Mutating an antibody Fv against a Marinobacter antitoxin-domain protein

The target is an antitoxin Xre/MbcA/ParS-like toxin-binding domain-containing protein from Marinobacter, possibly just one domain of it.

Target sequence: MSGQTRSLEEEQAAARKAVIEAFDGDAELAESWLNQPIKAIGNEKPIDLMNSLERIRILRGLIKKLEQRL

Starting Fv: VH: QVQLVQSGGEVKKPGASVKVSCKASGYRSTIVVISWVRQAPGQGLEWMGWIDSDDGETNYEQKFQGRVTMTTDTSTGTAYMELRSLTSDDTAVYYCARIYDFLWKPKAFRFMNVWGQGTTVTVSS VL: DIQLTQSPDSLAVSLGERATINCKSSQSLYDSDSGYNLLAWYQQKPGQPPKLLIYWADKLYSGVPDRFSGSGSGTDFTLTISSLQAEDVAVYYCQQYLEDPWTFGGGTKVDIK

Folding the sequences together gives this model.
């Protein structure tokens, strides 16, 4: 699976980029959101959803759904 | 950049209704939380409520409860505010403003970062 | 409801000098969940909509000149224009978004002396 080139770090970078785009390119605002505990997800931080390929895939899917509605 | 373009000014008689539109444009034009704020001539800003285009959830300021209806059309990226039973006290410029609508909508991100140009509503007999 | 009281109601400041606007809240605006004070500052020039200057009490919004700054916490907040420019003639409003209903201060008119 070395041909499967997306590491967890690469998926994390892609997810951060998507969040930055959602905040009009404001990286500081995006980082603040990533570190905000969210009651709707049991007071987890969005960045903590990025700790495995399974969870980051879920987060990316949710972001993609919002982009499709745009 | 996101822009909010509102419908043109209106002159209404007491007792009538007005429906103001607010169209979001840009690559994020169809998913927004839209807040409505009005400003009477020479006066300050007054929050009326907001609508979440994702699920249609609304939150109206108590003063307007029962007279205001906020809706969206997600296919066109347009929010609407309808105010009924108009009086001269409703003469104002009506603004729409975007709040970031992102996952789980934490309240710390609910500042109004983009505003429409305003719609002047004049209520006179 | 959270009331916001701005002072002064108006001020005149010479070009290049400092303008200071205060906003006092009837309740703390600190949000323990985020760690931010949920206060924003808006500028409204004659005939124009408000424009966001500051959020979280002290964070400069993208594209806003760095002569604008916000400070304060809890109930006492300040907007500062470090070197007033001609284009800064406007009314300035503070606004809280900690709890419903969202409320604005009464505004502070800034003019050039």
């Amino acid at each position: 699976m070395s041909g499967q080139t997306r590491s967890l770090e690469e998926e994390q970078a892609a997810a951060r980029k998507a969040v930055i785009e959602a905040f009009d390119g404001d990286a500081e605002l995006a980082e603040s959101w990533l570190n905000q505990p969210i009651k709707a997800i049991g007071n987890e931080k969005p960045i903590d959803l990025m700790n495995s390929l399974e969870r980051i895939r879920i987060l990316r899917g949710l972001i993609k759904k919002l982009e499709q509605r745009l | 950049q996101v822009q909010l373009v509102q419908s043109g000014g209106e002159v209404k008689k007491p007792g009538a209704s007005v429906k103001v539109s607010c169209k979001a444009s840009g690559y994020r034009s169809t998913i927004v939380v839209i807040s409505w704020v009005r400003q009477a001539p020479g006066q300050g800003l007054e929050w009326m409520g907001w609508i979440d285009s994702d699920d249609g959830e609304t939150n109206y300021e108590q003063k307007f409860q029962g007279r205001v209806t906020m809706t969206t059309d997600t296919s066109t990226g347009t929010a609407y505010m309808e105010l009924r039973s108009l009086t001269s006290d409703d003469t104002a410029v009506y603004y729409c403003a975007r709040i970031y609508d992102f996952l789980w909508k934490p309240k710390a991100f609910r500042f109004m970062n983009v505003w429409g140009q305003g719609t002047t509503v004049t209520v006179s007999s | 409801d959270i009331q916001l009281t701005q002072s002064p109601d108006s001020l005149a400041v010479s070009l290049g000098e400092r303008a200071t606007i205060n906003c006092k809240s009837s309740q703390s605006l600190y949000d323990s969940d985020s760690g931010y004070n949920l206060l924003a500052w808006y500028q409204q020039k004659p005939g124009q909509p408000p424009k966001l200057l500051i959020y979280w009490a002290d964070k400069l919004y993208s594209g806003v000149p760095d002569r604008f700054s916000g400070s304060g916490s809890g109930t006492d907040f300040t907007l500062t224009i470090s070197s007033l420019q001609a284009e800064d003639v406007a009314v300035y409003y503070c606004q809280q978004y900690l709890e419903d209903p969202w409320t604005f201060g009464g505004g502070t008119k800034v003019d050039i002396k």

The site combines helical residues, including Phe23, Leu29, Trp33 and Leu66, with a loop running through Gln36 and Lys39. The starting Fv covers it mainly with heavy-chain CDR-H3. Numbering is sequential along each chain, and residues without a heavy-chain or light-chain label are the target's.

All structures and outcomes are computed, and none is confirmed by experiment. Each candidate is compared with its parent, the best design so far.

1. Heavy-chain Phe102→Thr with Phe109→Tyr is predicted to be harmful. The tyrosine adds hydrogen bonds to Ser32 and the backbone of Leu29 and Trp33. The small threonine, however, gives up the old ring's packing on Val19, Ala22, Ile63 and Leu66, and the pose shifts. That lost hydrophobic contact may outweigh the new bonds.

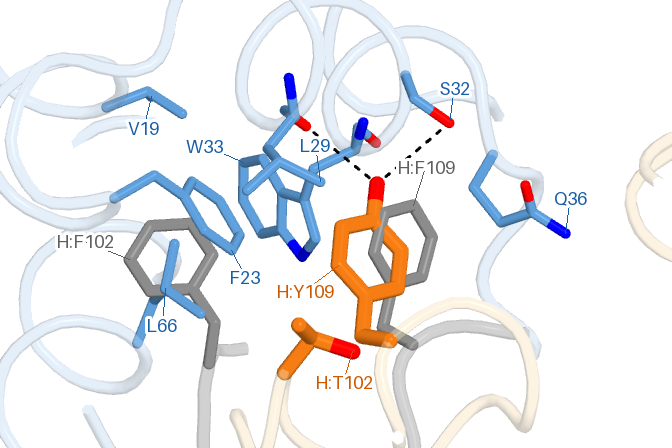
Heavy-chain Phe109→Tyr and Phe102→Thr near Phe23, Trp33 and Leu66, with old side chains gray, new ones orange and target residues blue. Only one of the repeated predictions is pictured each time, with dashes for its possible hydrogen bonds; the description keeps to bonds found in a majority of the models.

2. Heavy-chain Thr30→Met and Phe111→Met are predicted to be harmful together. The first methionine reaches Leu66, and the second keeps the contact with Leu29. Elsewhere, heavy-chain Trp104 leaves Trp33 and Ala40, and heavy-chain Phe102 leaves Ile63, suggesting a looser CDR-H3 fit.

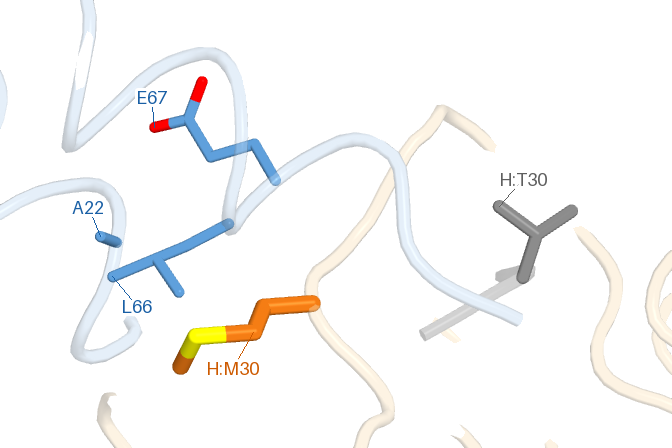
Heavy-chain Thr30→Met near Ala22, Leu66 and Glu67, with the old binder laid onto the new pose.

3. Combining heavy-chain Arg98→Tyr and Tyr100→Leu with light-chain Asp33→Trp is predicted to be very harmful. The mutations remove side chains that form salt bridges to Asp24 and Lys39 and a hydrogen bond to Asp24. No reliable binding geometry emerges, so the cause remains uncertain.

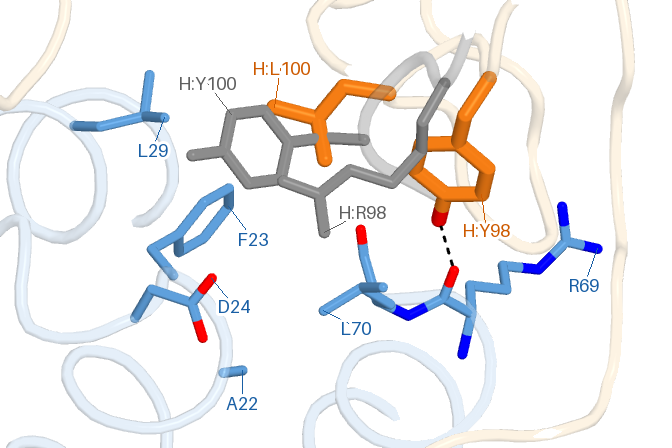
Heavy-chain Tyr100→Leu and Arg98→Tyr near Phe23, Asp24 and Leu29.

4. Heavy-chain Asp54→Tyr, Leu103→Asn and Phe109→Arg are predicted to be severely harmful. In the parent, the aspartate pairs with Arg69, while the leucine and phenylalanine both lie against Trp33. Polar replacements plausibly suit that hydrophobic surface poorly, though the Fv cannot be placed with confidence.

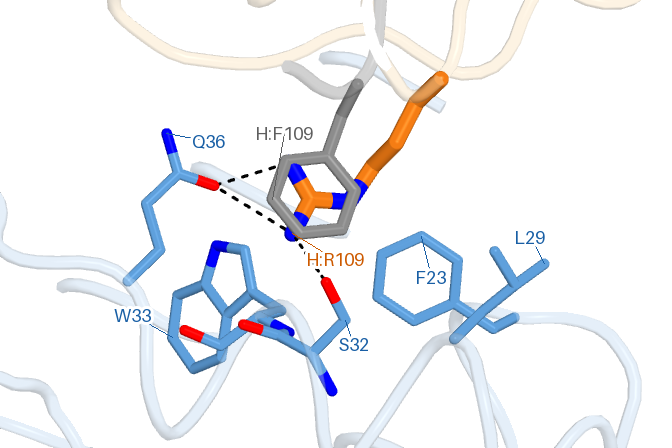
Heavy-chain Phe109→Arg near Phe23, Leu29 and Trp33.

5. A harmful effect is predicted for heavy-chain Ser53→Ile, Leu103→Ile and Trp104→Phe. The first isoleucine finds no lasting partner, and the second keeps Leu62 but loses Trp33 and Leu66. The smaller aromatic ring no longer reaches Pro46 or Leu49, and light-chain Asp33 loses its Lys39 salt bridge. Thinner packing is a likely cause.

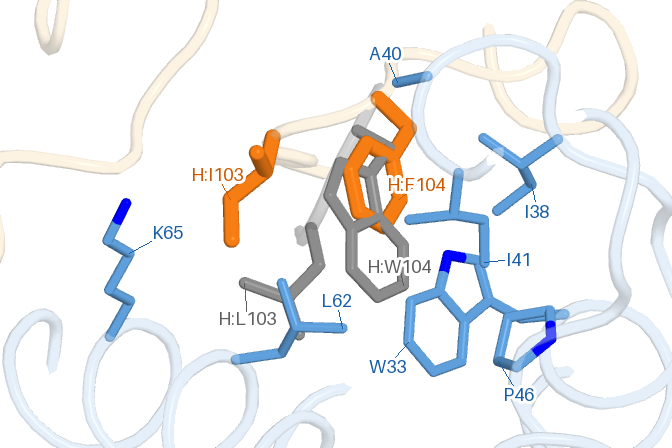
Heavy-chain Trp104→Phe and Leu103→Ile near Trp33, Ile38, Pro46 and Leu62.

6. Pairing heavy-chain Phe102→Trp with Leu103→Asn is predicted to be strongly harmful. Both original CDR-H3 residues rest on Trp33 and Leu66. A bulkier ring and a polar amide may fit badly there, but there is no dependable pose to check.

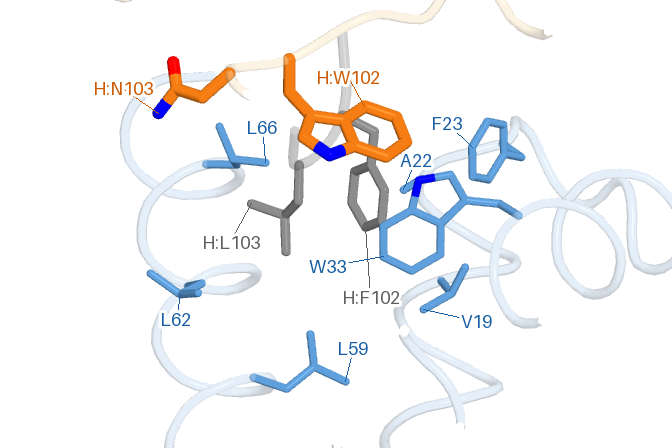
Heavy-chain Phe102→Trp and Leu103→Asn near Trp33, Leu62 and Leu66, with the variant laid onto the parent's pose.

7. Heavy-chain Asp52→Tyr, Arg98→Lys and Lys105→Phe are predicted to be helpful. The phenylalanine replaces a lysine with no stable contact and nestles against Phe23, Trp33, Leu66, Arg69 and Leu70 as the pose shifts. Heavy-chain Lys98 gives up the Asp24 salt bridge, heavy-chain Arg28 forms one, and the new tyrosine stays unengaged. Burying an aromatic ring is a plausible explanation, though no mutation is isolated. This candidate becomes the parent.

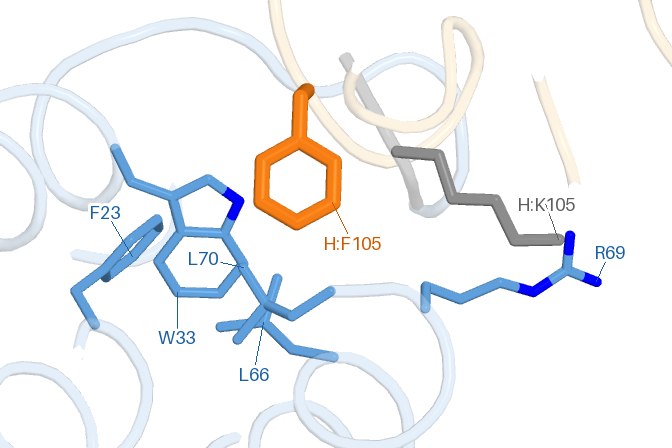
Heavy-chain Lys105→Phe among Phe23, Trp33, Leu66, Arg69 and Leu70.

8. With heavy-chain Tyr100→Ala and Phe109→Ile plus light-chain Tyr36→Arg, the result is predicted to be very harmful. The alanine loses Leu70, the isoleucine keeps the old ring's neighbors, and the arginine trades packing on Ser32 for a Glu28 salt bridge. The pose moves, perhaps because the smaller heavy-chain residues support CDR-H3 less well.

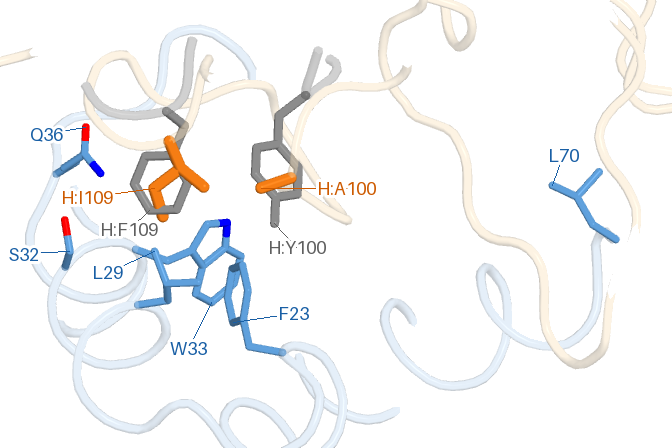
Heavy-chain Phe109→Ile and Tyr100→Ala near Phe23, Leu29, Trp33 and Leu70.

9. Heavy-chain Arg28→Lys with Phe109→Tyr is predicted to be helpful. The lysine, in CDR-H1, loses the arginine's contacts with Ala22, Asp24 and Leu70 and only grazes Gln68. The tyrosine retains packing on Phe23, Leu29 and Trp33 while adding hydrogen bonds to Ser32 and the target's backbone. It makes the same bonds in candidate 1, so any benefit probably depends on the accompanying residues. Both mutations carry forward.

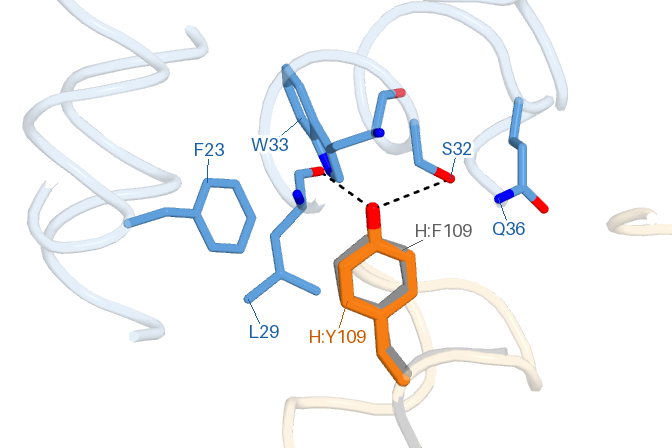
Heavy-chain Phe109→Tyr beside Phe23, Leu29, Ser32 and Trp33.

10. Together, heavy-chain Ile31→Val and Tyr100→His and light-chain Tyr55→Lys are predicted to be highly harmful. The valine, like the isoleucine, has no persistent contact. The framework lysine stays on Leu29 and turns a hydrogen bond with Asp26 into a salt bridge. The histidine leaves Phe23 and merely brushes Leu70, so the new charge pair may not repay the lost packing.

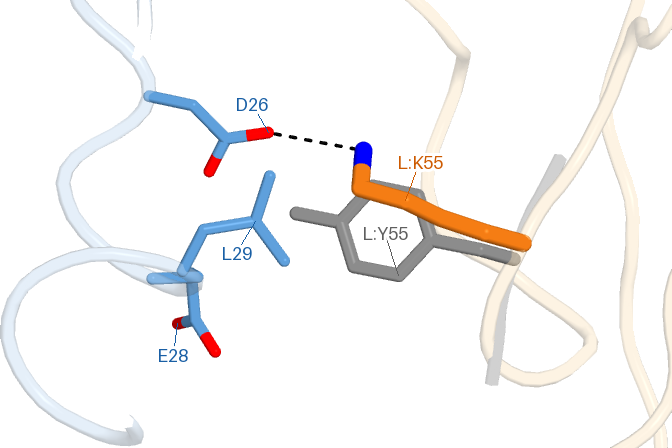
Light-chain Tyr55→Lys near Asp26, Glu28 and Leu29.

11. Light-chain Ser34→Tyr and Tyr55→Leu are predicted to be very harmful. The new CDR-L1 tyrosine settles on Gln36, but the leucine loses the Asp26 hydrogen bond and hardly reaches Leu29. Light-chain Lys59 picks up both partners, apparently without making up for the missing ring.

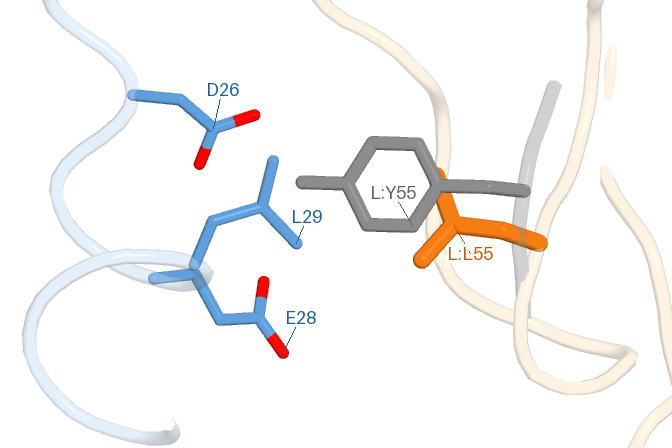
Light-chain Tyr55→Leu near Asp26, Glu28 and Leu29.

12. The prediction for heavy-chain Tyr100→Val with light-chain Tyr55→His and Ser62→Asn is severely harmful. In the parent, the heavy-chain tyrosine covers Phe23 and Leu70, the light-chain tyrosine contacts Asp26 and Leu29, and the serine skims Asp24. Shrinking both tyrosines may cost too much packing, although the pose is too uncertain to tell.

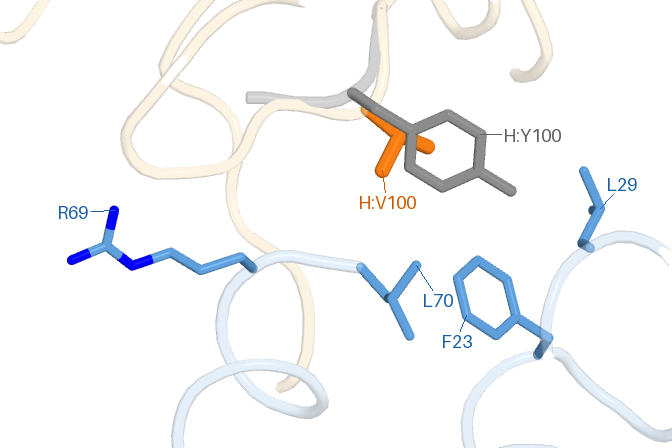
Heavy-chain Tyr100→Val near Phe23, Leu29 and Leu70, with the variant laid onto the parent's pose.

13. Heavy-chain Tyr109→His plus light-chain Leu60→Val is predicted to be strongly harmful. The histidine keeps the packing and the Ser32 hydrogen bond but loses the backbone bonds to Leu29 and Trp33, probably for lack of reach. The valine drops a faint contact with Asp26. As the pose shifts, heavy-chain Leu103 loses its hold on Lys39.

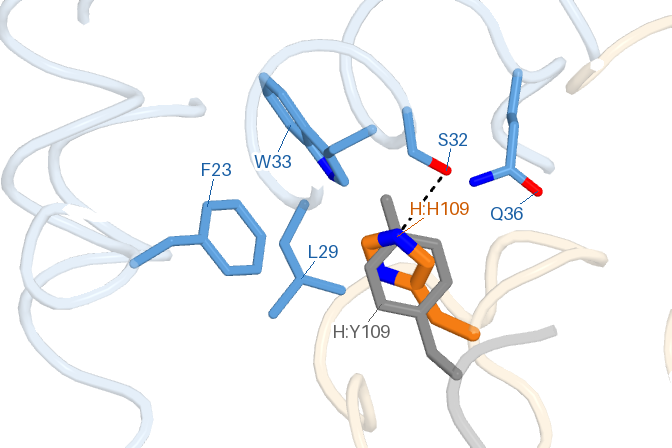
Heavy-chain Tyr109→His beside Leu29, Ser32 and Trp33.

14. Heavy-chain Tyr100→Leu and Leu103→Asp with light-chain Tyr36→Lys are predicted to be helpful. The leucine keeps Leu70, though not Phe23. Heavy-chain position 103, which starts out against Trp33, faces Lys39 in this parent; the aspartate adds a salt bridge there and preserves backbone hydrogen bonds to Lys39 and Ala40. The lysine exchanges Ser32 for a Glu28 salt bridge, and light-chain Lys59 pairs with Asp26. Better charge matching probably contributes, and all three mutations enter the parent.

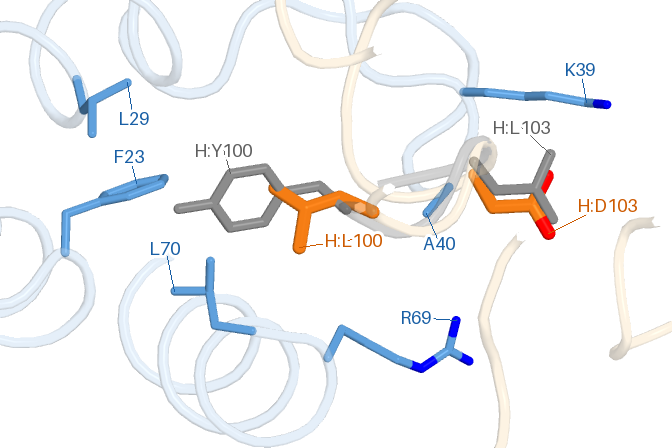
Heavy-chain Leu103→Asp and Tyr100→Leu near Lys39, Ala40 and Leu70.

15. Heavy-chain Phe105→Leu with light-chain Asp33→Leu and Tyr55→Met is predicted to be very harmful. The heavy-chain leucine keeps Arg69 and Leu70 but loses Phe23, Trp33 and Leu66, suggesting that this hollow prefers a ring. The light-chain replacements leave Pro37 and Leu29, the pose shifts, and heavy-chain Asp103 parts from Lys39.

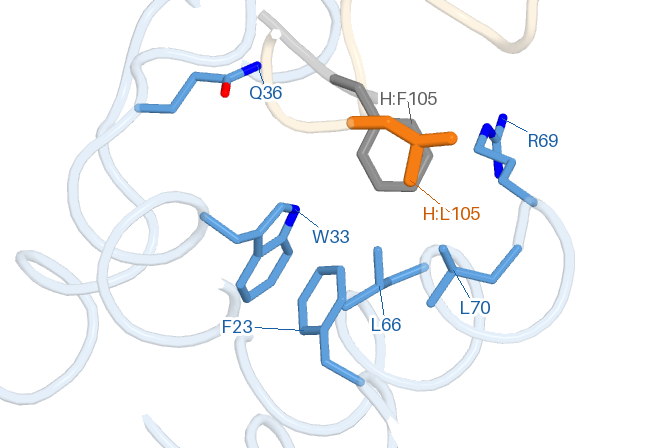
Heavy-chain Phe105→Leu near Phe23, Trp33, Leu66 and Leu70.

16. For heavy-chain Leu100→Ile, Asp103→Phe and Tyr109→Leu, the predicted effect is highly harmful. The isoleucine only grazes Arg69 and Leu70. The phenylalanine keeps the backbone hydrogen bonds but swaps the Lys39 salt bridge for packing. The leucine loses the tyrosine's hydrogen bonds and nearly all its packing. These losses probably add up.

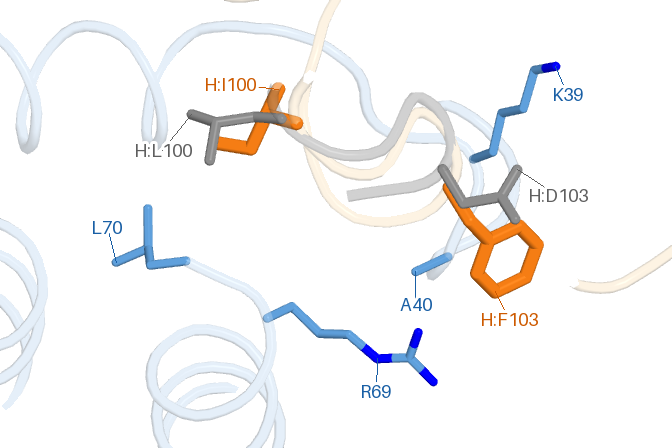
Heavy-chain Asp103→Phe and Leu100→Ile near Lys39, Ala40, Arg69 and Leu70.

Candidate 14 is the best overall, predicted to be far better than the start, with a confidently modelled interface. It carries heavy-chain Arg28→Lys, Asp52→Tyr, Arg98→Lys, Tyr100→Leu, Leu103→Asp, Lys105→Phe and Phe109→Tyr, and light-chain Tyr36→Lys.

Final Fv: VH: QVQLVQSGGEVKKPGASVKVSCKASGYKSTIVVISWVRQAPGQGLEWMGWIYSDDGETNYEQKFQGRVTMTTDTSTGTAYMELRSLTSDDTAVYYCAKILDFDWFPKAYRFMNVWGQGTTVTVSS VL: DIQLTQSPDSLAVSLGERATINCKSSQSLYDSDSGKNLLAWYQQKPGQPPKLLIYWADKLYSGVPDRFSGSGSGTDFTLTISSLQAEDVAVYYCQQYLEDPWTFGGGTKVDIK

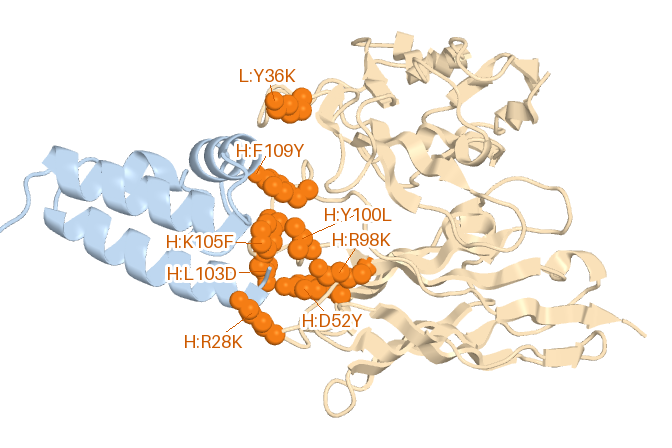
The final complex, with the target pale blue, the Fv pale orange and side chains that differ from the start as orange spheres.

The predictions favor an aromatic CDR-H3 on this target's hydrophobic center. Heavy-chain Phe105 fills the space among Phe23, Trp33, Leu66 and Leu70, and heavy-chain Trp104 covers Leu62, Lys65 and Leu66. Heavy-chain Tyr109 combines ring packing with hydrogen bonds to the backbone of Leu29 and Trp33. Heavy-chain position 100 accepts leucine or tyrosine against Leu70, while light-chain Tyr55 and Trp56 cover Leu29.

Around that center, they favor complementary charges: heavy-chain Asp101 and Asp103 facing Arg69 and Lys39, and light-chain Lys36 and Lys59 facing Glu28 and Asp26.

They disfavor smaller side chains at heavy-chain positions 104, 105 and 109, replacing light-chain Tyr55, and gaining a salt bridge at the cost of central packing. Every candidate combines mutations, so these preferences for individual positions remain inferences.